Client: A lysine sits on a strand at this site, near small hydrophobic side chains and acidic loops. The target is UPF0102 protein EA412_04760 from Bacteroidota, and the binder is a nanobody.

Target sequence: MSMENLEKGKKGEKLAKEYLLNKGYSIIAENWRSGRSEIDIIAKIENTLVFAEVKTRSTDYFGHPEESIGKQKKKMLQRGANNFLEDYAFEVEVRFDVISIIITNTQRKIYHIEDAFFMIEDDEGFRSVD

Starting nanobody: QVQLQESGGGLVQAGGSLRLSCAASGSNLRILVADWDRQAPGKQRELVATINSDGITNYADSVKGRFTISRDNAKNTVYLQMNSLKPEDTAVYYCNALIYTGGLRLRFYWGQGTQVTVSS

Computed backbone of the complex, before any changes:
Amino acid sequence: MSMENLEKGKKGEKLAKEYLLNKGYSIIAENWRSGRSEIDIIAKIENTLVFAEVKTRSTDYFGHPEESIGKQKKKMLQRGANNFLEDYAFEVEVRFDVISIIITNTQRKIYHIEDAFFMIEDDEGFRSVD
Amino acid sequence: QVQLQESGGGLVQAGGSLRLSCAASGSNLRILVADWDRQAPGKQRELVATINSDGITNYADSVKGRFTISRDNAKNTVYLQMNSLKPEDTAVYYCNALIYTGGLRLRFYWGQGTQVTVSS
């Protein structure tokens, strides 16, 4: 039911944060919003700024990274990252990650897909399909 | 030119305390996130503590309850208060930060490190 799904989603985001911290990431922001865009986790690792989408699931299904995130969600993530960065000249690498959290009654599994898709510039090669 | 300088390291007996400082030199700075990392001889660098621009902190499990990260935005300085020190805390401690300057520049900065040695 929707209450259980909300709690699994919040637990999934907490697990993703703990996972990233244990891997040496530091957390810049959680549930960061700009306009319509929301980014679940903004983190850094070494010289890389990471924008991560957290997907919480009740089954151990794992698809191709780009196929696990719809085209509209990719666009919203890219717009959110662009908004986060647009007021800065920067010398940082940027990476988009997906963290899939599987929560069942008996197990919790984490699949971290680094570099799940690329940032697309608005004026140079942007396409509505991608 | 922004630089990070660590200070406050040294030799201390087990059970003792030290306070590390990481000062960012420069004007019109905003630290978006700052970390203390450490590296013991022969080991990989590990994240110890982190603090973001909202003051939200996170700690490695090995230091929870003993170490406290804090920041003074007016001085552009980040602190690590280390209590109940153990020989296992012996390492070079590095600060690093993602910093926005008033010239619209966002960059990562790393300090040179300060040695902490905890004797048994």
């Amino acid at each position: 039911m929707s209450m259980e799904n909300l709690e699994k989603g919040k637990k999934g985001e907490k697990l993703a944060k703990e996972y990233l911290l244990n891997k040496g990431y530091s957390i810049i922001a959680e549930n960061w919003r700009s306009g319509r865009s929301e980014i679940d986790i903004i983190a850094k690792i070494e010289n890389t700024l990471v924008f991560a989408e957290v997907k919480t699931r009740s089954t151990d299904y794992f698809g191709h990274p780009e196929e696990s995130i719809g085209k509209q969600k990719k666009k919203m993530l890219q717009r959110g990252a662009n908004n986060f960065l647009e007021d800065y000249a920067f010398e940082v690498e940027v990476r988009f990650d997906v963290i899939s959290i599987i929560i069942t009654n008996t197990q919790r599994k984490i699949y971290h897909i680094e570099d799940a898709f690329f940032m697309i510039e608005d004026d140079e090669g942007f396409r509505s399909v991608d | 030119q922004v630089q990070l300088q660590e200070s406050g390291g040294g030799l201390v007996q087990a059970g003792g305390s030290l306070r590390l400082s990481c000062a960012a030199s420069g004007s019109n700075l905003r630290i978006l996130v700052a970390d203390w990392d450490r590296q013991a001889p022969g080991k990989q660098r590990e994240l110890v503590a982190t603090i973001n621009s909202d003051g939200i902190t996170n700690y490695a499990d090995s230091v929870k309850g003993r170490f406290t990260i804090s920041r003074d935005n007016a001085k552009n300085t980040v602190y690590l208060q280390m209590n109940s020190l153990k020989p296992e805390d012996t390492a070079v401690y590095y600060c690093n930060a993602l910093i926005y300057t008033g010239g619209l520049r966002l960059r990562f900065y790393w300090g040179q490190g300060t040695q902490v040695t905890v004797s048994s």

Consultant: That lysine is the target's Lys44, numbering each chain sequentially, nanobody included. The structures, and every verdict on whether binding improves, worsens or holds, come from computation rather than measurement.

Client: The starting nanobody is our working design. What about aspartate in place of its Asn52, in CDR2, which lies against target Ile28 and hydrogen-bonds to its backbone?

Consultant: The modelled interaction gets much weaker, and no reliable binding arrangement emerges. Aspartate cannot donate a hydrogen bond as the amide can, and its charge probably sits poorly beside isoleucine.

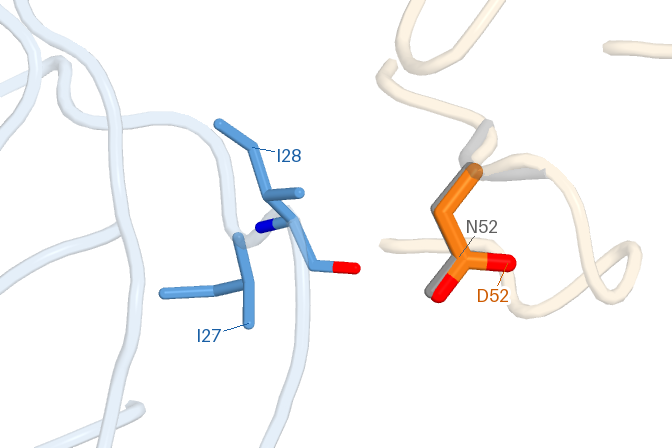
Aspartate replacing Asn52, overlaid on the earlier pose near target Ile27 and Ile28, with the old side chain gray, the new orange and the target blue. Here and below, any dashes link polar atoms that lie close in one sampled model; some don't hold up in repeat predictions, and the text doesn't count them.

Client: And arginine in place of Phe108? That CDR3 ring rests against target Lys44, Asn47, Thr48 and Val92.

Consultant: Predicted binding falls sharply, leaving the nanobody's position uncertain. A long, positive side chain may be repelled by Lys44.

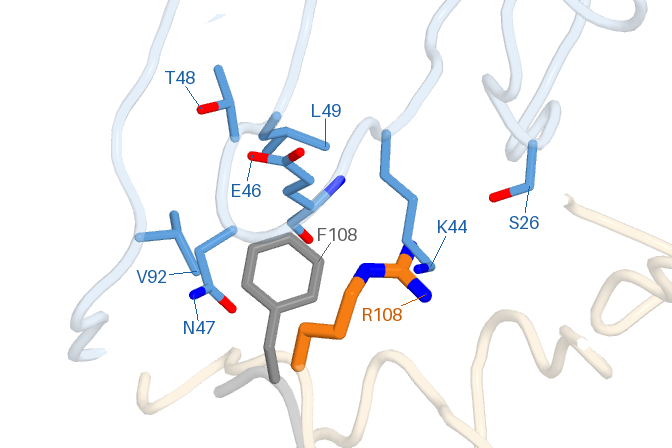
Arginine replacing Phe108, overlaid on the earlier pose near target Lys44, Asn47, Thr48 and Val92.

Client: Suppose we put threonine in place of Asn52, the partner of target Ile28, and glycine in place of CDR3's Leu104, whose backbone bonds to target Ala89?

Consultant: The modelled interaction weakens, with no dependable pose. Threonine may be too short to reach the Ile28 backbone, but this design cannot separate the substitutions.

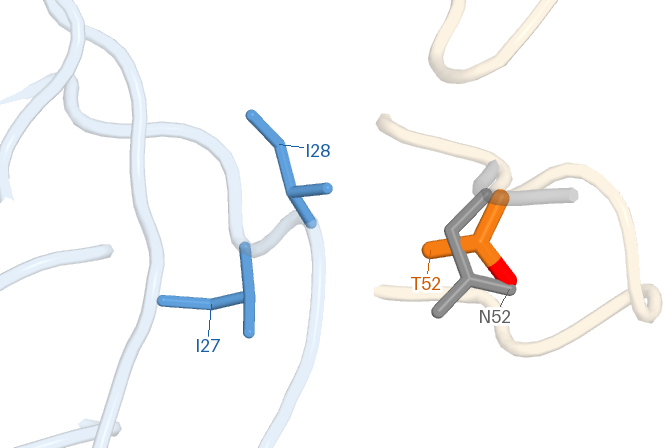
Threonine replacing Asn52, overlaid on the earlier pose beside target Ile27 and Ile28.

Client: In CDR3, Asn96 hydrogen-bonds to target Lys44, and Arg107 forms a salt bridge with target Glu91. What about alanine in place of Asn96 and tyrosine in place of Arg107?

Consultant: That design is far weaker in the model, and its placement is unclear. Alanine cannot accept the hydrogen bond and tyrosine has no positive charge, so either could be responsible.

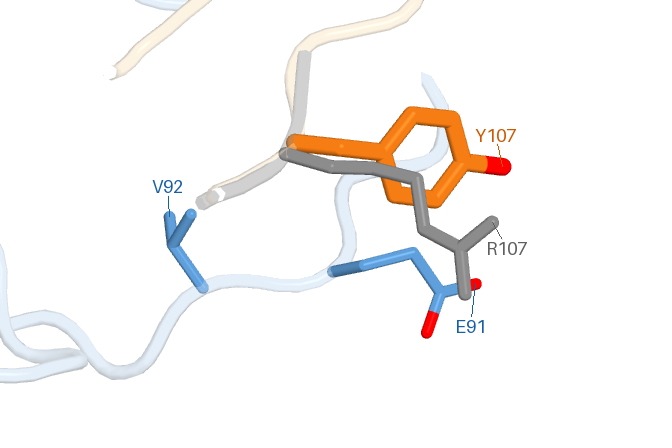
Tyrosine replacing Arg107, with target Glu91 and Val92.

Client: What about just leucine in place of Asn96, that partner of target Lys44?

Consultant: The modelled interaction becomes much weaker, without a trustworthy pose. Leucine is similar in size but nonpolar, which suggests the lysine needs a hydrogen-bond acceptor here.

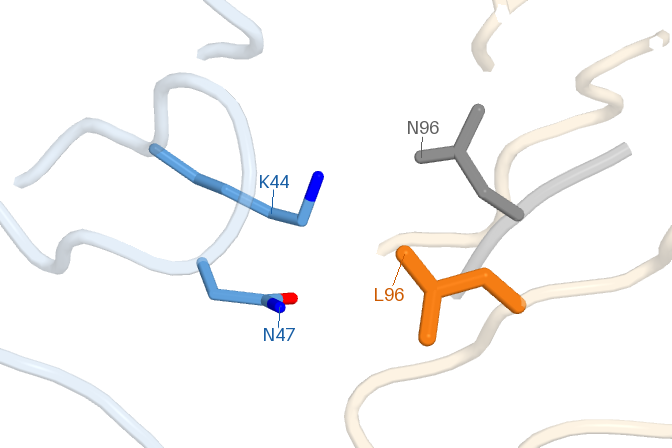
Leucine replacing Asn96, with target Lys44 and Asn47.

Client: And glycine in place of Leu104 alone, where the backbone bonds to target Ala89?

Consultant: The modelled interaction gets stronger, making this the working design. Gly104 only grazes Ala89, so contacts don't explain the gain; perhaps the loop bends more comfortably. It also points to Thr52 as the problem in the earlier pair.

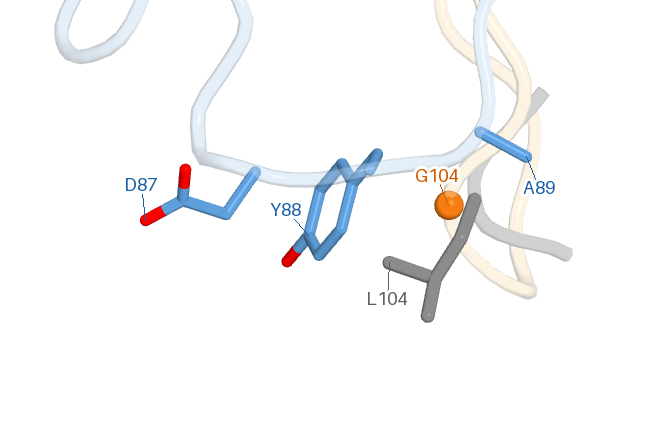
Glycine replacing Leu104, with target Asp87, Tyr88 and Ala89.

Client: What of lysine in place of Arg30 and threonine in place of Leu106? Arg30, in CDR1, now has no stable contact, while Leu106, in CDR3, bonds backbone to backbone with target Glu91.

Consultant: There is a large drop in predicted binding, and no settled pose. Threonine branches near the backbone and might disturb that pairing, though the pair leaves the cause open.

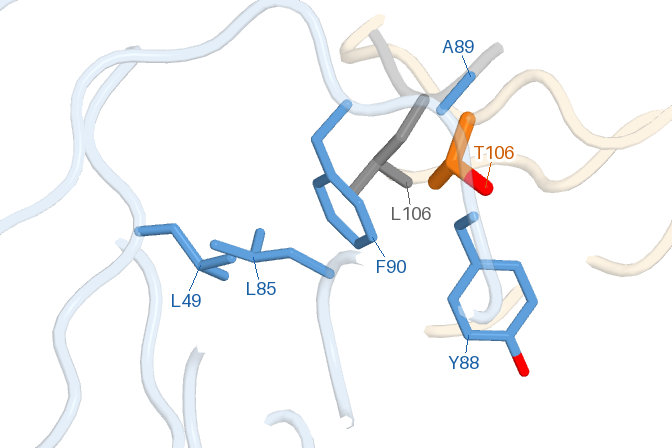
Threonine replacing Leu106, with target Leu49, Leu85, Tyr88, Ala89 and Phe90.

Client: CDR3's Tyr100 leans on target Tyr88 and hydrogen-bonds to target Phe84's backbone. What if asparagine goes in place of Tyr100, and leucine in place of Gly104, which grazes target Ala89?

Consultant: The modelled interaction is weaker. Asn100 hardly reaches Tyr88, while Leu104 now rests against it. Lost packing at 100 may matter, but restoring leucine undoes an earlier gain and could suffice.

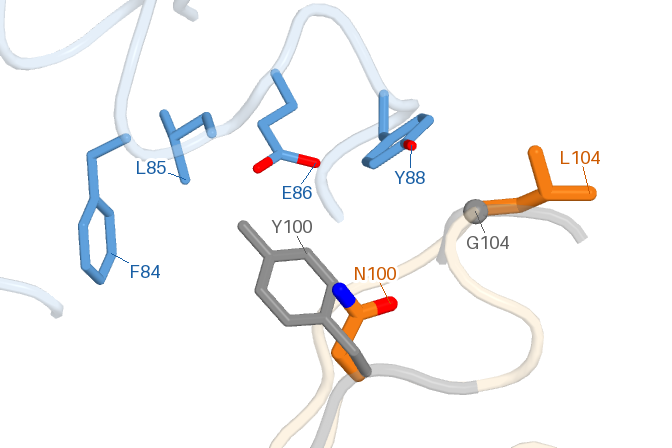
Asparagine replacing Tyr100 and leucine replacing Gly104, with target Phe84, Leu85, Glu86 and Tyr88.

Client: How does tryptophan fare in place of Asn58, the CDR2 residue touching Leu21 on a target helix?

Consultant: It strengthens the modelled interaction and joins the working design. Trp58 meets the same leucine, and its broad ring probably covers that greasy side chain better than a small amide.

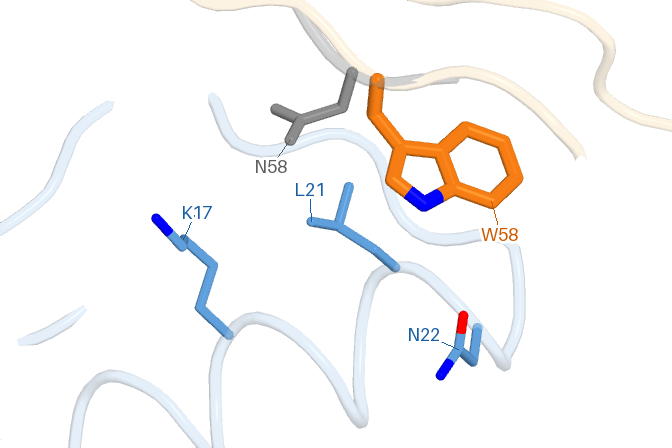
Tryptophan replacing Asn58, with target Lys17, Leu21 and Asn22.

Client: And isoleucine in place of Tyr100, which lies against target Tyr88?

Consultant: The modelled interaction grows stronger, so Ile100 is carried forward. It keeps the Tyr88 contact, and the nanobody's Leu106 now also meets target Phe90. A compact hydrophobe may let the loop settle closer.

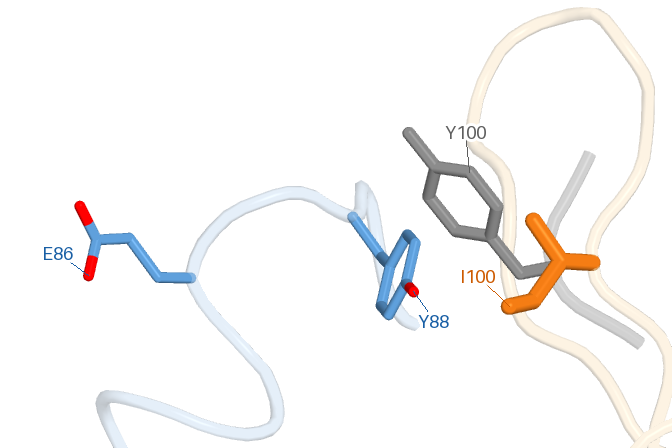
Isoleucine replacing Tyr100, with target Glu86 and Tyr88.

Client: CDR3's Arg105 forms a salt bridge with target Glu91. What happens with glutamate in place of Arg105?

Consultant: Predicted binding is greatly weakened, and the model finds no convincing arrangement. Reversing the charge presumably turns attraction to Glu91 into repulsion.

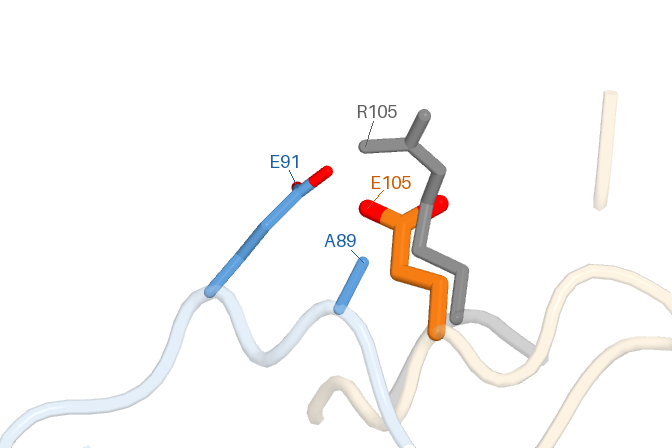
Glutamate replacing Arg105, overlaid on the earlier pose near target Ala89 and Glu91.

Client: What about only lysine in place of Arg30, which currently brushes target Tyr88?

Consultant: The modelled interaction is essentially unchanged, and the working design keeps arginine. Lys30 makes no lasting contact, so the position seems peripheral. That implicates Thr106 in the earlier pair, although the working design has changed since.

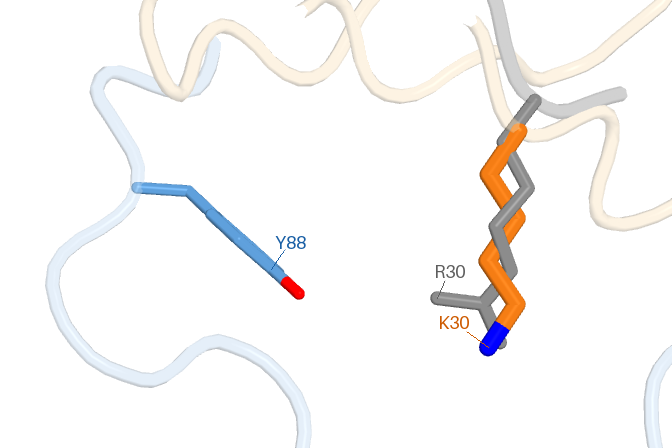
Lysine replacing Arg30, with target Tyr88.

Client: And histidine in place of Leu98, a CDR3 residue nestled against target Ile28?

Consultant: A far weaker modelled interaction results, with no reliable pose. A rigid, polar ring probably fits this hydrophobic spot poorly.

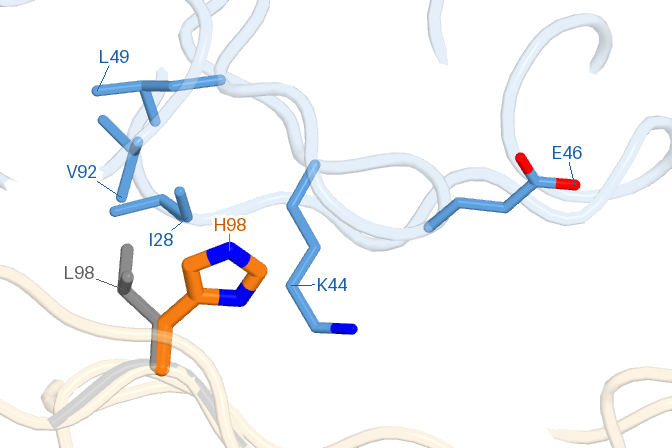
Histidine replacing Leu98, overlaid on the earlier pose near target Ile28, Lys44, Leu49 and Val92.

Client: Consider isoleucine in place of the nanobody's Asn28, with asparagine in place of Phe108. Asn28, in CDR1, has no regular contact; Phe108 lies against target Lys44, Asn47, Thr48 and Val92.

Consultant: Together they make the modelled interaction stronger, and both enter the working design. The new isoleucine makes no steady contact, and Asn108 only skims target Lys44, Glu46, Asn47 and Val92.

The surroundings rearrange. Framework Arg45 gains a salt bridge with target Glu46, Leu98 shifts from target Ile28 to Lys44, and Leu106 reaches target Val92, while framework Trp110 loses target Glu46 and Asn47. A small neutral residue at 108 may allow this where arginine would not, but neither substitution can be credited alone.

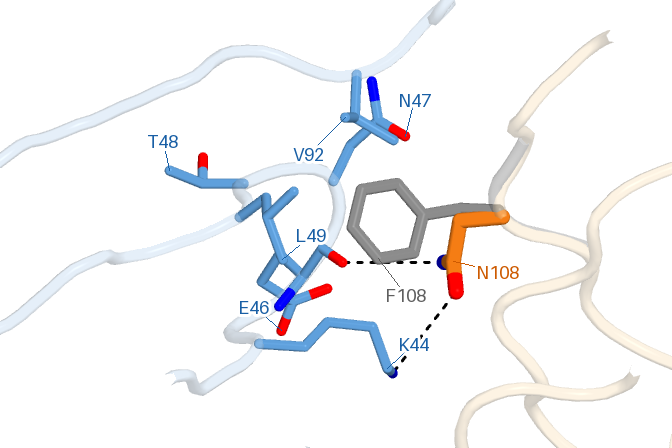
Asparagine replacing Phe108, with target Lys44, Glu46, Asn47, Thr48 and Val92.

Client: What about asparagine in place of Asp35? That CDR1 residue hydrogen-bonds to target Ser26 and forms a salt bridge with target Lys44.

Consultant: The modelled interaction weakens greatly. Asn35 keeps the Ser26 bond but loses the salt bridge; the nanobody's Asn108 settles against Lys44, and its Leu106 leaves target Val92. With shape nearly preserved, the missing charge is the likely cause.

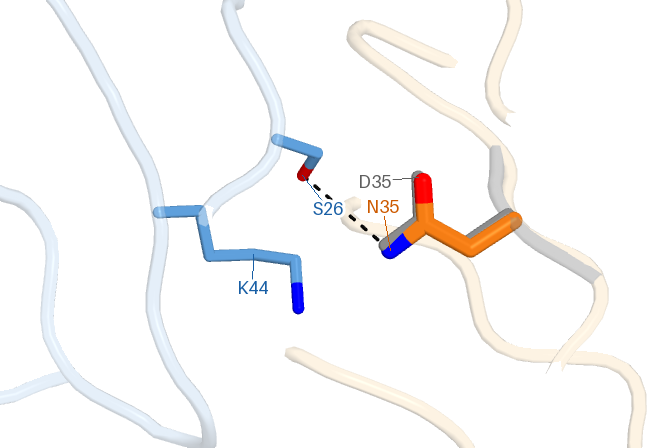
Asparagine replacing Asp35, with target Ser26 and Lys44.

Client: And lysine in place of Arg105, the salt-bridge partner of target Glu91?

Consultant: Predicted binding holds about level, and Arg105 stays. Lysine forms the same bridge, so, given the glutamate result, positive charge appears to be what counts.

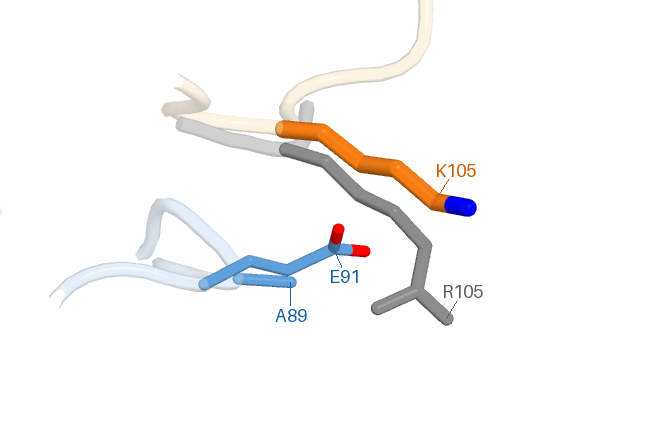
Lysine replacing Arg105, with target Ala89 and Glu91.

Client: Which design comes out best overall?

Consultant: The one carrying Ile28, Trp58, Ile100, Gly104 and Asn108. Its modelled interaction is far stronger than the starting nanobody's, and its interface is predicted with confidence.

Final nanobody: QVQLQESGGGLVQAGGSLRLSCAASGSILRILVADWDRQAPGKQRELVATINSDGITWYADSVKGRFTISRDNAKNTVYLQMNSLKPEDTAVYYCNALIITGGGRLRNYWGQGTQVTVSS

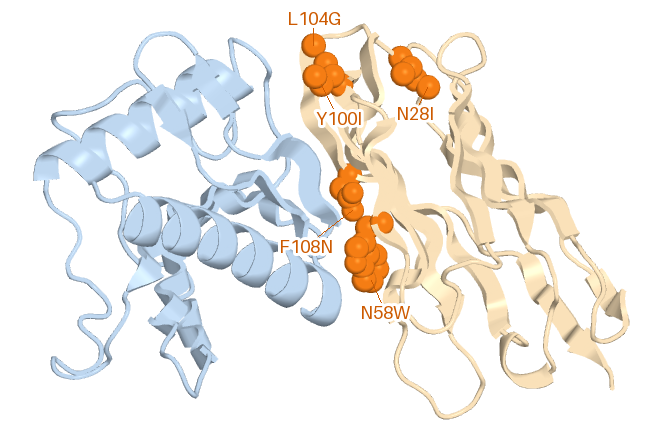
The whole final complex, with the target pale blue, the nanobody pale orange and side chains that differ from the start as orange spheres.

Client: So what does this target want from a binder?

Consultant: The predictions favor complementing its charges. Target Lys44 wants aspartate at nanobody position 35 and a hydrogen-bond acceptor such as asparagine at 96. Target Glu91 wants arginine or lysine at 105, with Arg107 alongside, and target Glu46 pairs with Arg45.

They also favor asparagine at 52 for the backbone of target Ile28, tryptophan at 58 over target Leu21, isoleucine at 100 against target Tyr88, and leucine at 98. Gly104 and Leu106 pair with the target's backbone at Ala89 and Glu91, while Leu106 also covers target Phe90 and Val92.

The models argue against neutralizing the nanobody's Asp35, or placing acids at 52 or 105, leucine at 96, histidine at 98 or arginine at 108. Threonine at 52 or 106 is also suspect, though each appears only in a pair.